# Side-chain replacements in an antibody Fv against gamma-aminobutyric acid receptor-associated protein-like 1

Target, gamma-aminobutyric acid receptor-associated protein-like 1: MKFQYKEDHPFEYRKKEGEKIRKKYPDRVPVIVEKAPKARVPDLDKRKYLVPSDLTVGQFYFLIRKRIHLRPEDALFFFVNNTIPPTSATMGQLYEDNHEEDYFLYVAYSDESVYGK

Starting Fv, numbered sequentially along each chain: VH: QVQLVQSGAEVKKPGSSVKVSCKASGYGFRFIVISWVRQAPGQGLEWIGGIDTYYGTTNYNAKFQGRVTITVDKSTTTAYMELSSLRSEDTAVYFCARVEIQIDYDKMDVWGQGTTVTVSS VL: DIQMTQSPSSLSASVGDRVTITCKASQSIDSDLAWYQQKPGKAPKFLIYAASNRASGVPDRFSGSGSGTDFTLTISSLQPEDFATYFCQQSYTITYTFGQGTKLEIK

Predicted complex (target, then binder):
Amino acid sequence: MKFQYKEDHPFEYRKKEGEKIRKKYPDRVPVIVEKAPKARVPDLDKRKYLVPSDLTVGQFYFLIRKRIHLRPEDALFFFVNNTIPPTSATMGQLYEDNHEEDYFLYVAYSDESVYGK
Amino acid sequence: QVQLVQSGAEVKKPGSSVKVSCKASGYGFRFIVISWVRQAPGQGLEWIGGIDTYYGTTNYNAKFQGRVTITVDKSTTTAYMELSSLRSEDTAVYFCARVEIQIDYDKMDVWGQGTTVTVSS
Amino acid sequence: DIQMTQSPSSLSASVGDRVTITCKASQSIDSDLAWYQQKPGKAPKFLIYAASNRASGVPDRFSGSGSGTDFTLTISSLQPEDFATYFCQQSYTITYTFGQGTKLEIK
């Protein structure tokens, strides 16, 4: 999946940042959240999130919906490694299973149920 | 907006304990750290410790390790700092502060009004 | 613990002066430094975060700079309300430390 954070910063920079924050706040996970390509939803005002490990994916989903000002009827989907994560999983479990080598979890959001459509 | 309101002034004898409360009003209590900082008369700021309001995880200044306990009650959105075995050197104004934690910075952006603790015989 | 050393410990200046306060860390703290202003009888007021970013509502005359071990707070044109004590604070580790403070007095 394509993320502007990776284009803005070289790997060694991102890894240093991720390692530092994991050591400083081990009960929280660093997450990059960006709009998927071609998605017809508002952009987020920031892309770096430090979230509690036992926050559920569903709870984080709700926070992102509010931050981009979606109506209850508007569709929103998360993508992690091109897959929609289960809402009952914790962000800590999702991070553990899917974080990249720079120690960040990458999450894309879209109004479409298929990434990049 | 978070506001932090602390309990009132206390006068204590040496050897006793004091417990100061810090009630947060507003939203976002579960996603912050509450930090405690003291200031003796005419002196600088000294960090005591802090608590992650989500997990209850504490971190303390080594100087106070063993005689300070910081706790949180999520249902009342209130943090507490208890300092035991008080001495005259513990006479100070005790502040609580919200720490907004971010990947690339921390900031103590909201402070309580302070609680004066006087330790005298 | 990371020791934070401010200088000078006190400073006398006149309205309109340019004032510079320094803060030195005992080890590199990257840019994880904040500056606070405190007036007598009041809680500290948040001024600068991440070494150089002004907090909301802080006037443009306040600026911060530095990284690593050496940091500077500058007030470009001193105003009457700026007479206060200033503290630096590192957040590189979760065990925060403050500098000793710099008392800025009217000349």

All structures and outcomes described here were computed by a prediction model rather than measured, and real binding may differ.

## H:I101D

The replacement H:I101D, in CDR-H3, left predicted binding about the same, and the starting design remained the incumbent. (H: and L: mark the binder's heavy and light chains; target residues have no prefix.) The isoleucine had rested against Y25, R28 and L50, whereas aspartate only grazed L50. H:Q102 also lost its hydrogen bond to K46, while H:F31 gained contact with L63. The contacts did not explain why the losses cost so little.

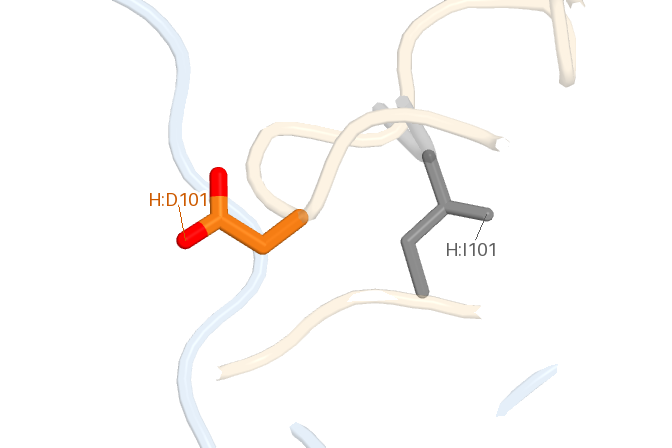
H:I101D, with the old binder overlaid on the new pose, the old side chain gray and the new one orange; target residues, blue in other close-ups, are too distant to be drawn. The close-ups each come from a single predicted structure, whose polar contacts are dashed; the text goes by what most predictions agree on, which may be fewer bonds.

## H:I101W

H:I101W was neither favored nor disfavored by the calculation and was not kept. Tryptophan retained R28 and L50, lost Y25 and formed a main-chain hydrogen bond with the backbone of L50. Nearby, H:I103 exchanged contact with E17 for I21. Gains and losses may have balanced.

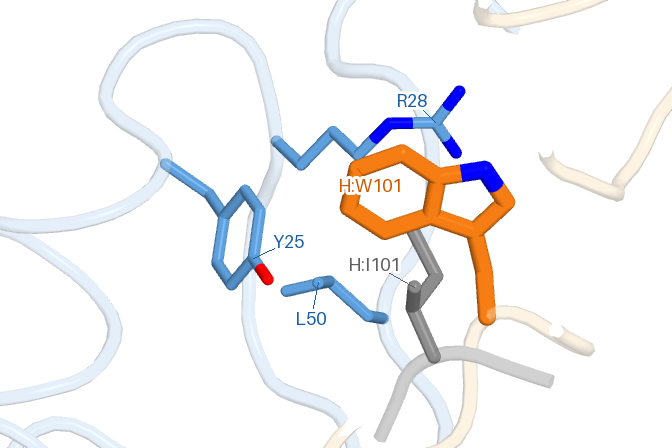
H:I101W beside Y25, R28 and L50, with the old binder overlaid on the new pose.

## H:Q102S

The mutant H:Q102S, at the next CDR-H3 position, was a better predicted binder and became the incumbent. Glutamine had formed a hydrogen bond to K46, whereas serine made only marginal contact with I21 and L50. No new interaction accounted for the gain, but the bond to K46 was evidently dispensable.

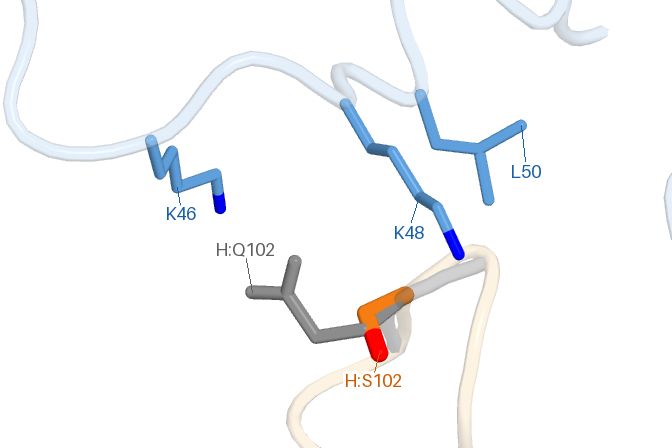
H:Q102S with target residues K46, K48 and L50.

## H:I101L

On this background, the calculation disfavored H:I101L, and isoleucine was retained. Leucine still lay against Y25 and R28 but no longer against L50. H:I103 also lost L50, and H:Y55 in CDR-H2 lost its packing against D54 and its hydrogen bond to that residue's backbone. A new salt bridge between H:E100 and K46 apparently did not compensate. In this loop sequence, moving a side-chain branch seemed enough to disturb other contacts.

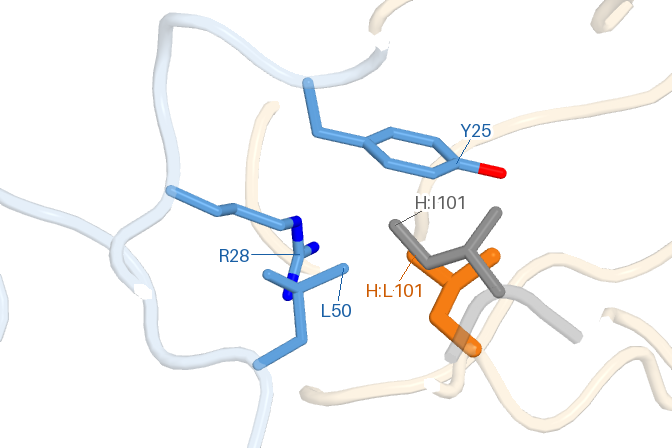
H:I101L with target residues Y25, R28 and L50.

## L:D30Q

L:D30Q, in CDR-L1, made no appreciable difference to predicted binding and was not adopted. Aspartate had formed salt bridges with K16 and K20 on a target helix, and neutral glutamine only brushed these lysines. Such bridges may contribute little when water competes for the charges, and K20 had another partner in L:D32.

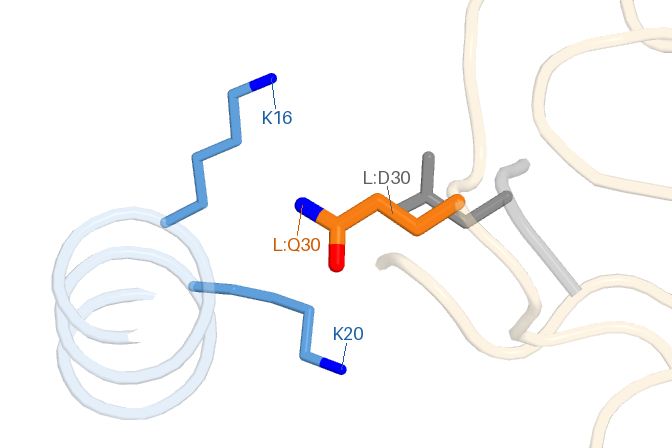
L:D30Q with target residues K16 and K20.

## L:I94T

The calculation favored L:I94T, in CDR-L3, and the replacement was carried forward with H:Q102S. Isoleucine had packed against Y25, whereas threonine met both K24 and Y25. Threonine is also β-branched but is smaller and more polar, which may suit a surface formed by lysine and tyrosine. The salt bridge from L:D30 to K16 was lost, again suggesting that it mattered little.

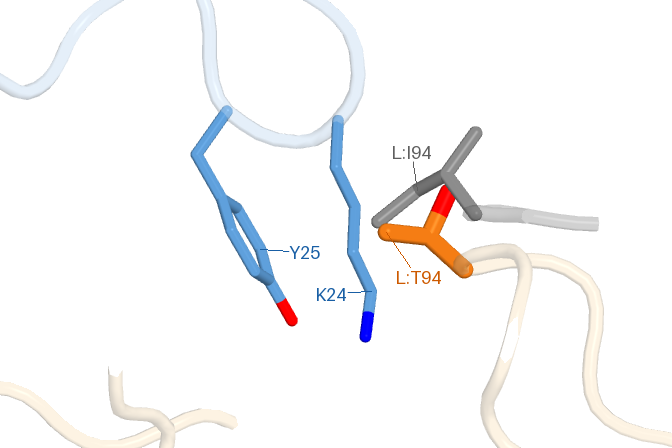
L:I94T with target residues K24 and Y25.

## H:S102L

H:S102L gave a poorer predicted binder than the incumbent and was set aside. Serine had lightly touched I21 and L50; leucine only skimmed K48, and the adjacent H:I103 lost its packing against Y49. In this setting, the larger hydrophobic side chain appeared to unsettle its neighbor without finding a surface of its own to cover.

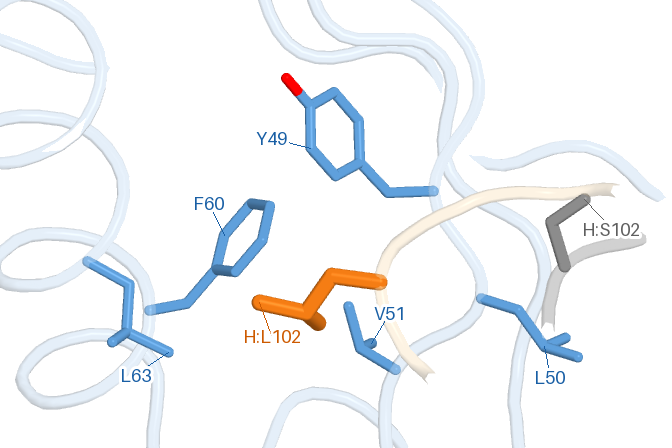
H:S102L near Y49, L50, V51, F60 and L63, with the old binder overlaid on the new pose.

## H:D52G + H:D106R + L:D32Q

The combination H:D52G + H:D106R + L:D32Q, spanning CDR-H2, CDR-H3 and CDR-L1, was strongly disfavored by the calculation and was discarded. In the incumbent, H:D52 had formed a salt bridge with R28, H:D106 with K24 and L:D32 with K20. H:D106 had also packed against Y25 and hydrogen-bonded to it.

The mutant could not be placed reliably on the target, so its contacts were unknown. Removing these carboxylates and adding an arginine opposite a basic surface probably destroyed the charge complementarity, although the share of each replacement could not be separated.

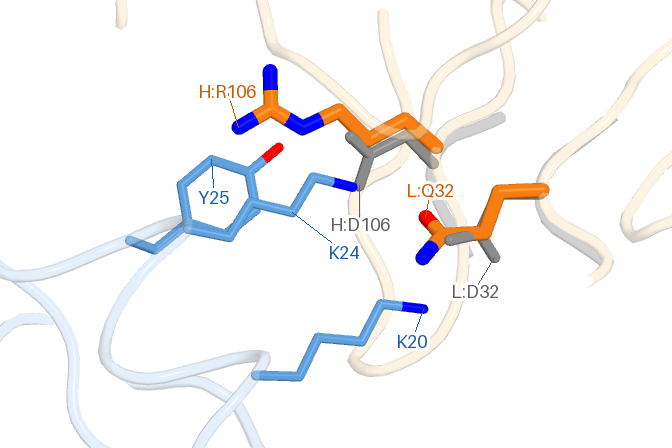
H:D106R and L:D32Q near K20, K24 and Y25, with the mutant overlaid on the earlier design's pose.

## H:I101F

With H:I101F, the Fv was a poorer predicted binder, and the incumbent stood. Phenylalanine packed against L50 and made a backbone hydrogen bond with it, but gave up Y25 and R28. H:I103 also lost E17, P30 and Y49. These losses seemed to outweigh new contacts between H:Y27 and L63, H:E100 and R67, and H:Y105 and the Y49 backbone. Bulk alone was an unlikely cause, since tryptophan had been tolerated on the starting background.

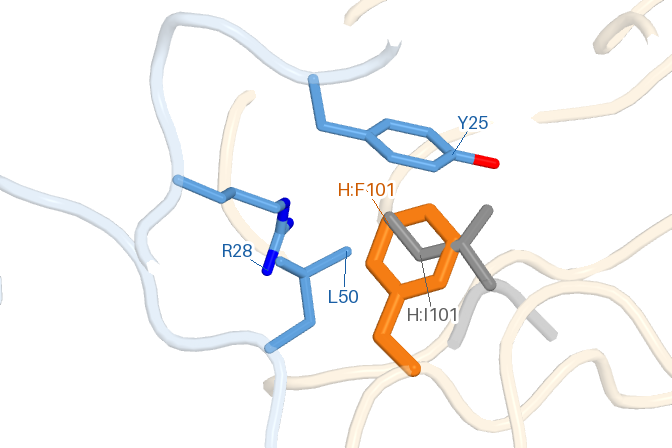
H:I101F with target residues Y25, R28 and L50.

## H:Y55G + H:I103M + L:T93E

H:Y55G + H:I103M + L:T93E produced a far poorer predicted binder and was not retained. In CDR-H2, H:Y55 had packed against D27, P52 and D54 and made hydrogen bonds with D27, S53 and D54. Glycine kept only a glancing contact with D27. H:Y54 also lost its hydrogen bond to D54, and H:D52 came near the like-charged D27.

In CDR-H3, methionine preserved contact with P30, K48, L50 and F104, gaining I21 while losing E17 and Y49. In CDR-L3, L:E93 hardly reached K24, like the threonine before it. Removal of the tyrosine was the most plausible cause of the decline, but no mutant isolated it.

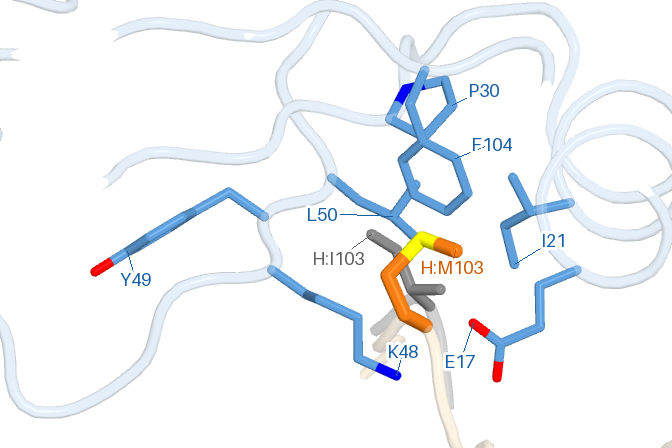
H:I103M among E17, I21, P30, K48, Y49, L50 and F104.

## H:R30D + H:Y54F + H:S102G

The calculation placed H:R30D + H:Y54F + H:S102G about level with the incumbent, which was kept. Neither H:R30 nor H:D30, in CDR-H1, had a persistent target contact. H:F54 lacked the tyrosine's hydrogen bond to D54, but its ring still covered P52 and D54 and also reached L55. H:G102, like serine, only grazed I21 and L50, and H:E100 gained a salt bridge with K46. The hydroxyl of H:Y54 thus appeared expendable, unless the other changes masked its loss.

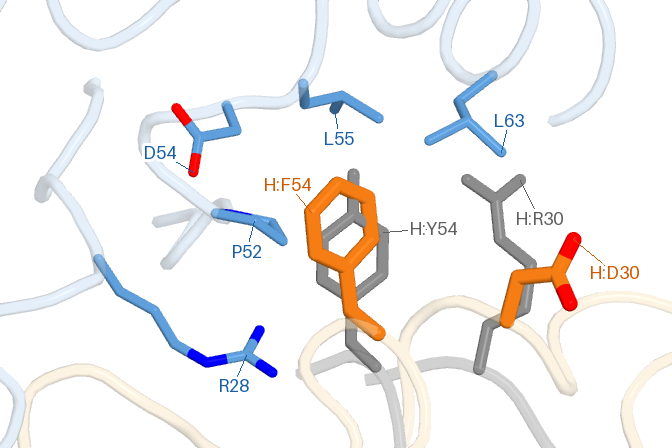
H:Y54F and H:R30D with R28, P52, D54, L55 and L63.

## H:R30W

H:R30W was disfavored by the calculation and was dropped. Arginine had made no lasting contact, and tryptophan only brushed R28 and P52. Leaving a large aromatic group without a close partner may have been costly, but the contacts offered no clear explanation.

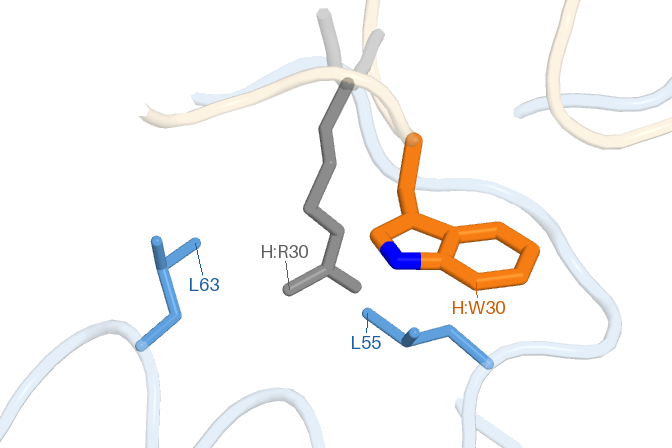
H:R30W with target residues L55 and L63.

## H:I32V

The CDR-H1 mutant H:I32V was a comparable predicted binder and did not displace the incumbent. Neither side chain engaged the target consistently, so removing a methylene group presumably left the interface undisturbed.

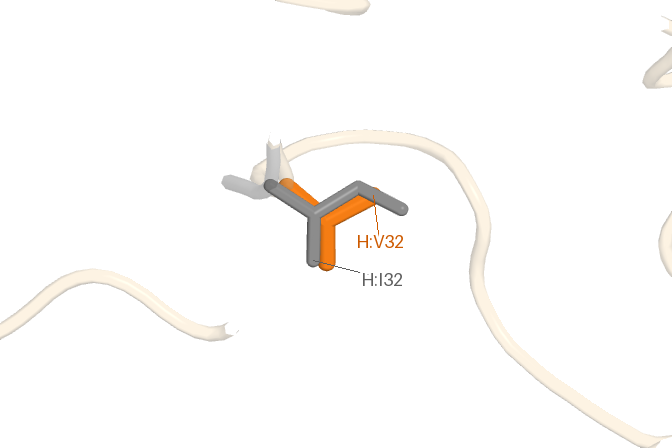
H:I32V, with no target residue near enough to be drawn.

## H:E100N + H:I101L + H:S102L

The adjacent CDR-H3 replacements H:E100N + H:I101L + H:S102L yielded a better predicted binder, which became the incumbent. H:N100, like the glutamate, had no stable target contact. H:L101 preserved the packing against Y25, R28 and L50. Where serine had scarcely touched the target, H:L102 lay against Y49 and formed a backbone hydrogen bond with L50 in the target strand. H:I103 left E17, P30 and K48 for K46, H:D104 gained a salt bridge with K46, and H:Y55 gained contact with R28.

Each leucine had been disfavored when introduced alone, which suggested that the combination allowed the loop to settle differently along the strand. H:E100N was never tested separately, so the gain could be assigned only to the set.

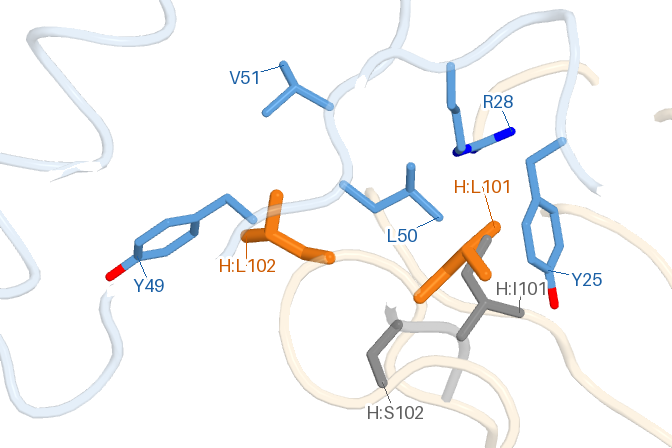
H:I101L and H:S102L with Y25, R28, Y49, L50 and V51.

## H:Y54I + H:L102I + L:T93E

The calculation heavily disfavored H:Y54I + H:L102I + L:T93E, leaving the incumbent unchanged. H:I54 kept P52 but lost the tyrosine's packing and hydrogen bond with D54. H:I102 lost both Y49 and the backbone bond to L50, and only skimmed K48; β-branching may have fitted the rearranged loop poorly. L:E93 remained at the fringe of K24. Elsewhere, H:Y55 lost contacts with R28 and S53, and L:D32 approached the like-charged E17. No single replacement could be held responsible.

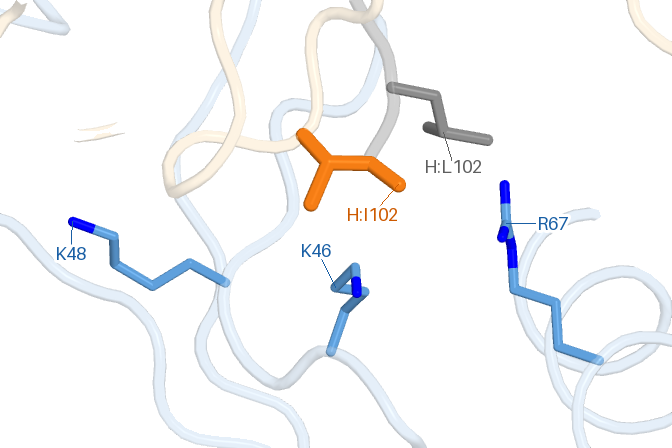
H:L102I near K46, K48 and R67, with the old binder overlaid on the new pose.

## H:L101F + H:D104S + L:S91P

H:L101F + H:D104S + L:S91P was a much poorer predicted binder and was not carried forward. Phenylalanine retained Y25, R28 and L50 and acquired a backbone hydrogen bond with L50, while H:L102 lost its own and H:I103 lost Y49. Serine at H:104 abolished the salt bridge with K46. In CDR-L3, proline preserved the main-chain hydrogen bond from L:91 to K24. The missing charge pair and a shift of CDR-H3 along the strand were both plausible causes, but were not tested apart.

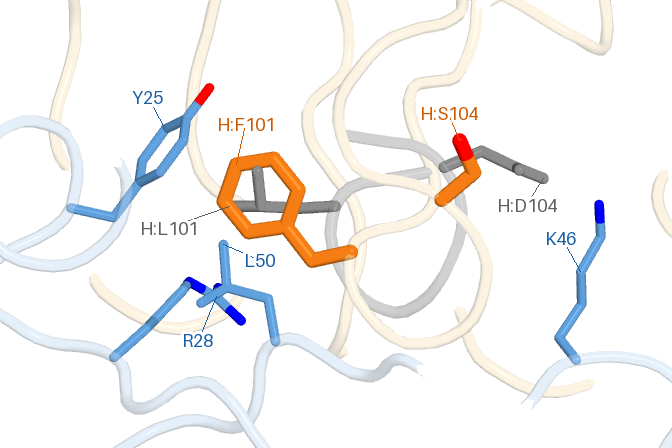
H:L101F and H:D104S with Y25, R28, K46 and L50.

## Final design and target preferences

The best design carried H:E100N + H:I101L + H:Q102L + L:I94T relative to the start. It was a far better predicted binder than the starting Fv, and its interface was modelled with confidence.

Final Fv: VH: QVQLVQSGAEVKKPGSSVKVSCKASGYGFRFIVISWVRQAPGQGLEWIGGIDTYYGTTNYNAKFQGRVTITVDKSTTTAYMELSSLRSEDTAVYFCARVNLLIDYDKMDVWGQGTTVTVSS VL: DIQMTQSPSSLSASVGDRVTITCKASQSIDSDLAWYQQKPGKAPKFLIYAASNRASGVPDRFSGSGSGTDFTLTISSLQPEDFATYFCQQSYTTTYTFGQGTKLEIK

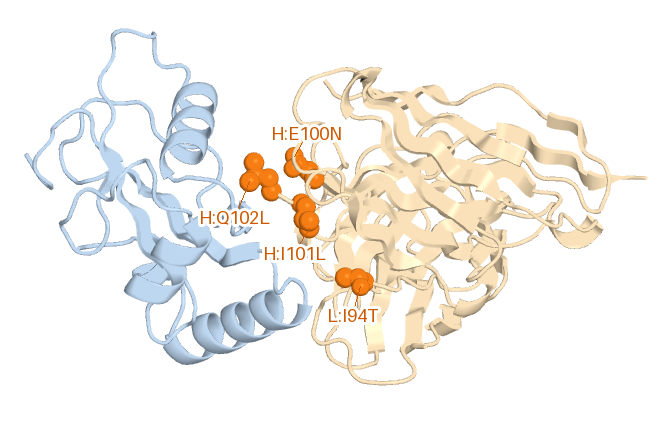
The final complex, with the target pale blue, the binder pale orange and side chains that differ from the start as orange spheres.

The predictions favored acidic side chains opposite the target's basic residues: H:D52 at R28, H:D104 at K46, H:D106 at K24 and L:D32 at K20. These were replaced only in combinations, whereas L:D30 was individually dispensable. Aromatic residues covered the region around P52 and D54, with H:F31 extending to L55 and L63, tyrosine or possibly phenylalanine at H:54, and H:Y55 supplying both packing and hydrogen bonds. Beside K24 and Y25, the small polar threonine was preferred to isoleucine at L:94.

Along the strand bearing Y49 and L50, the calculation favored H:N100, H:L101 and H:L102 as a unit, providing aliphatic packing and a backbone bond from H:102 to L50. The same kind of bond from H:101 never accompanied an improvement. H:I103 against K46, Y49 and R67, and H:Y105 against I21 and L50, extended this surface.

The predictions argued against removing or reversing several acidic charges together, combinations that stripped an aromatic ring from CDR-H2, phenylalanine at H:101, tryptophan at H:30, and introducing either CDR-H3 leucine without the accompanying replacements.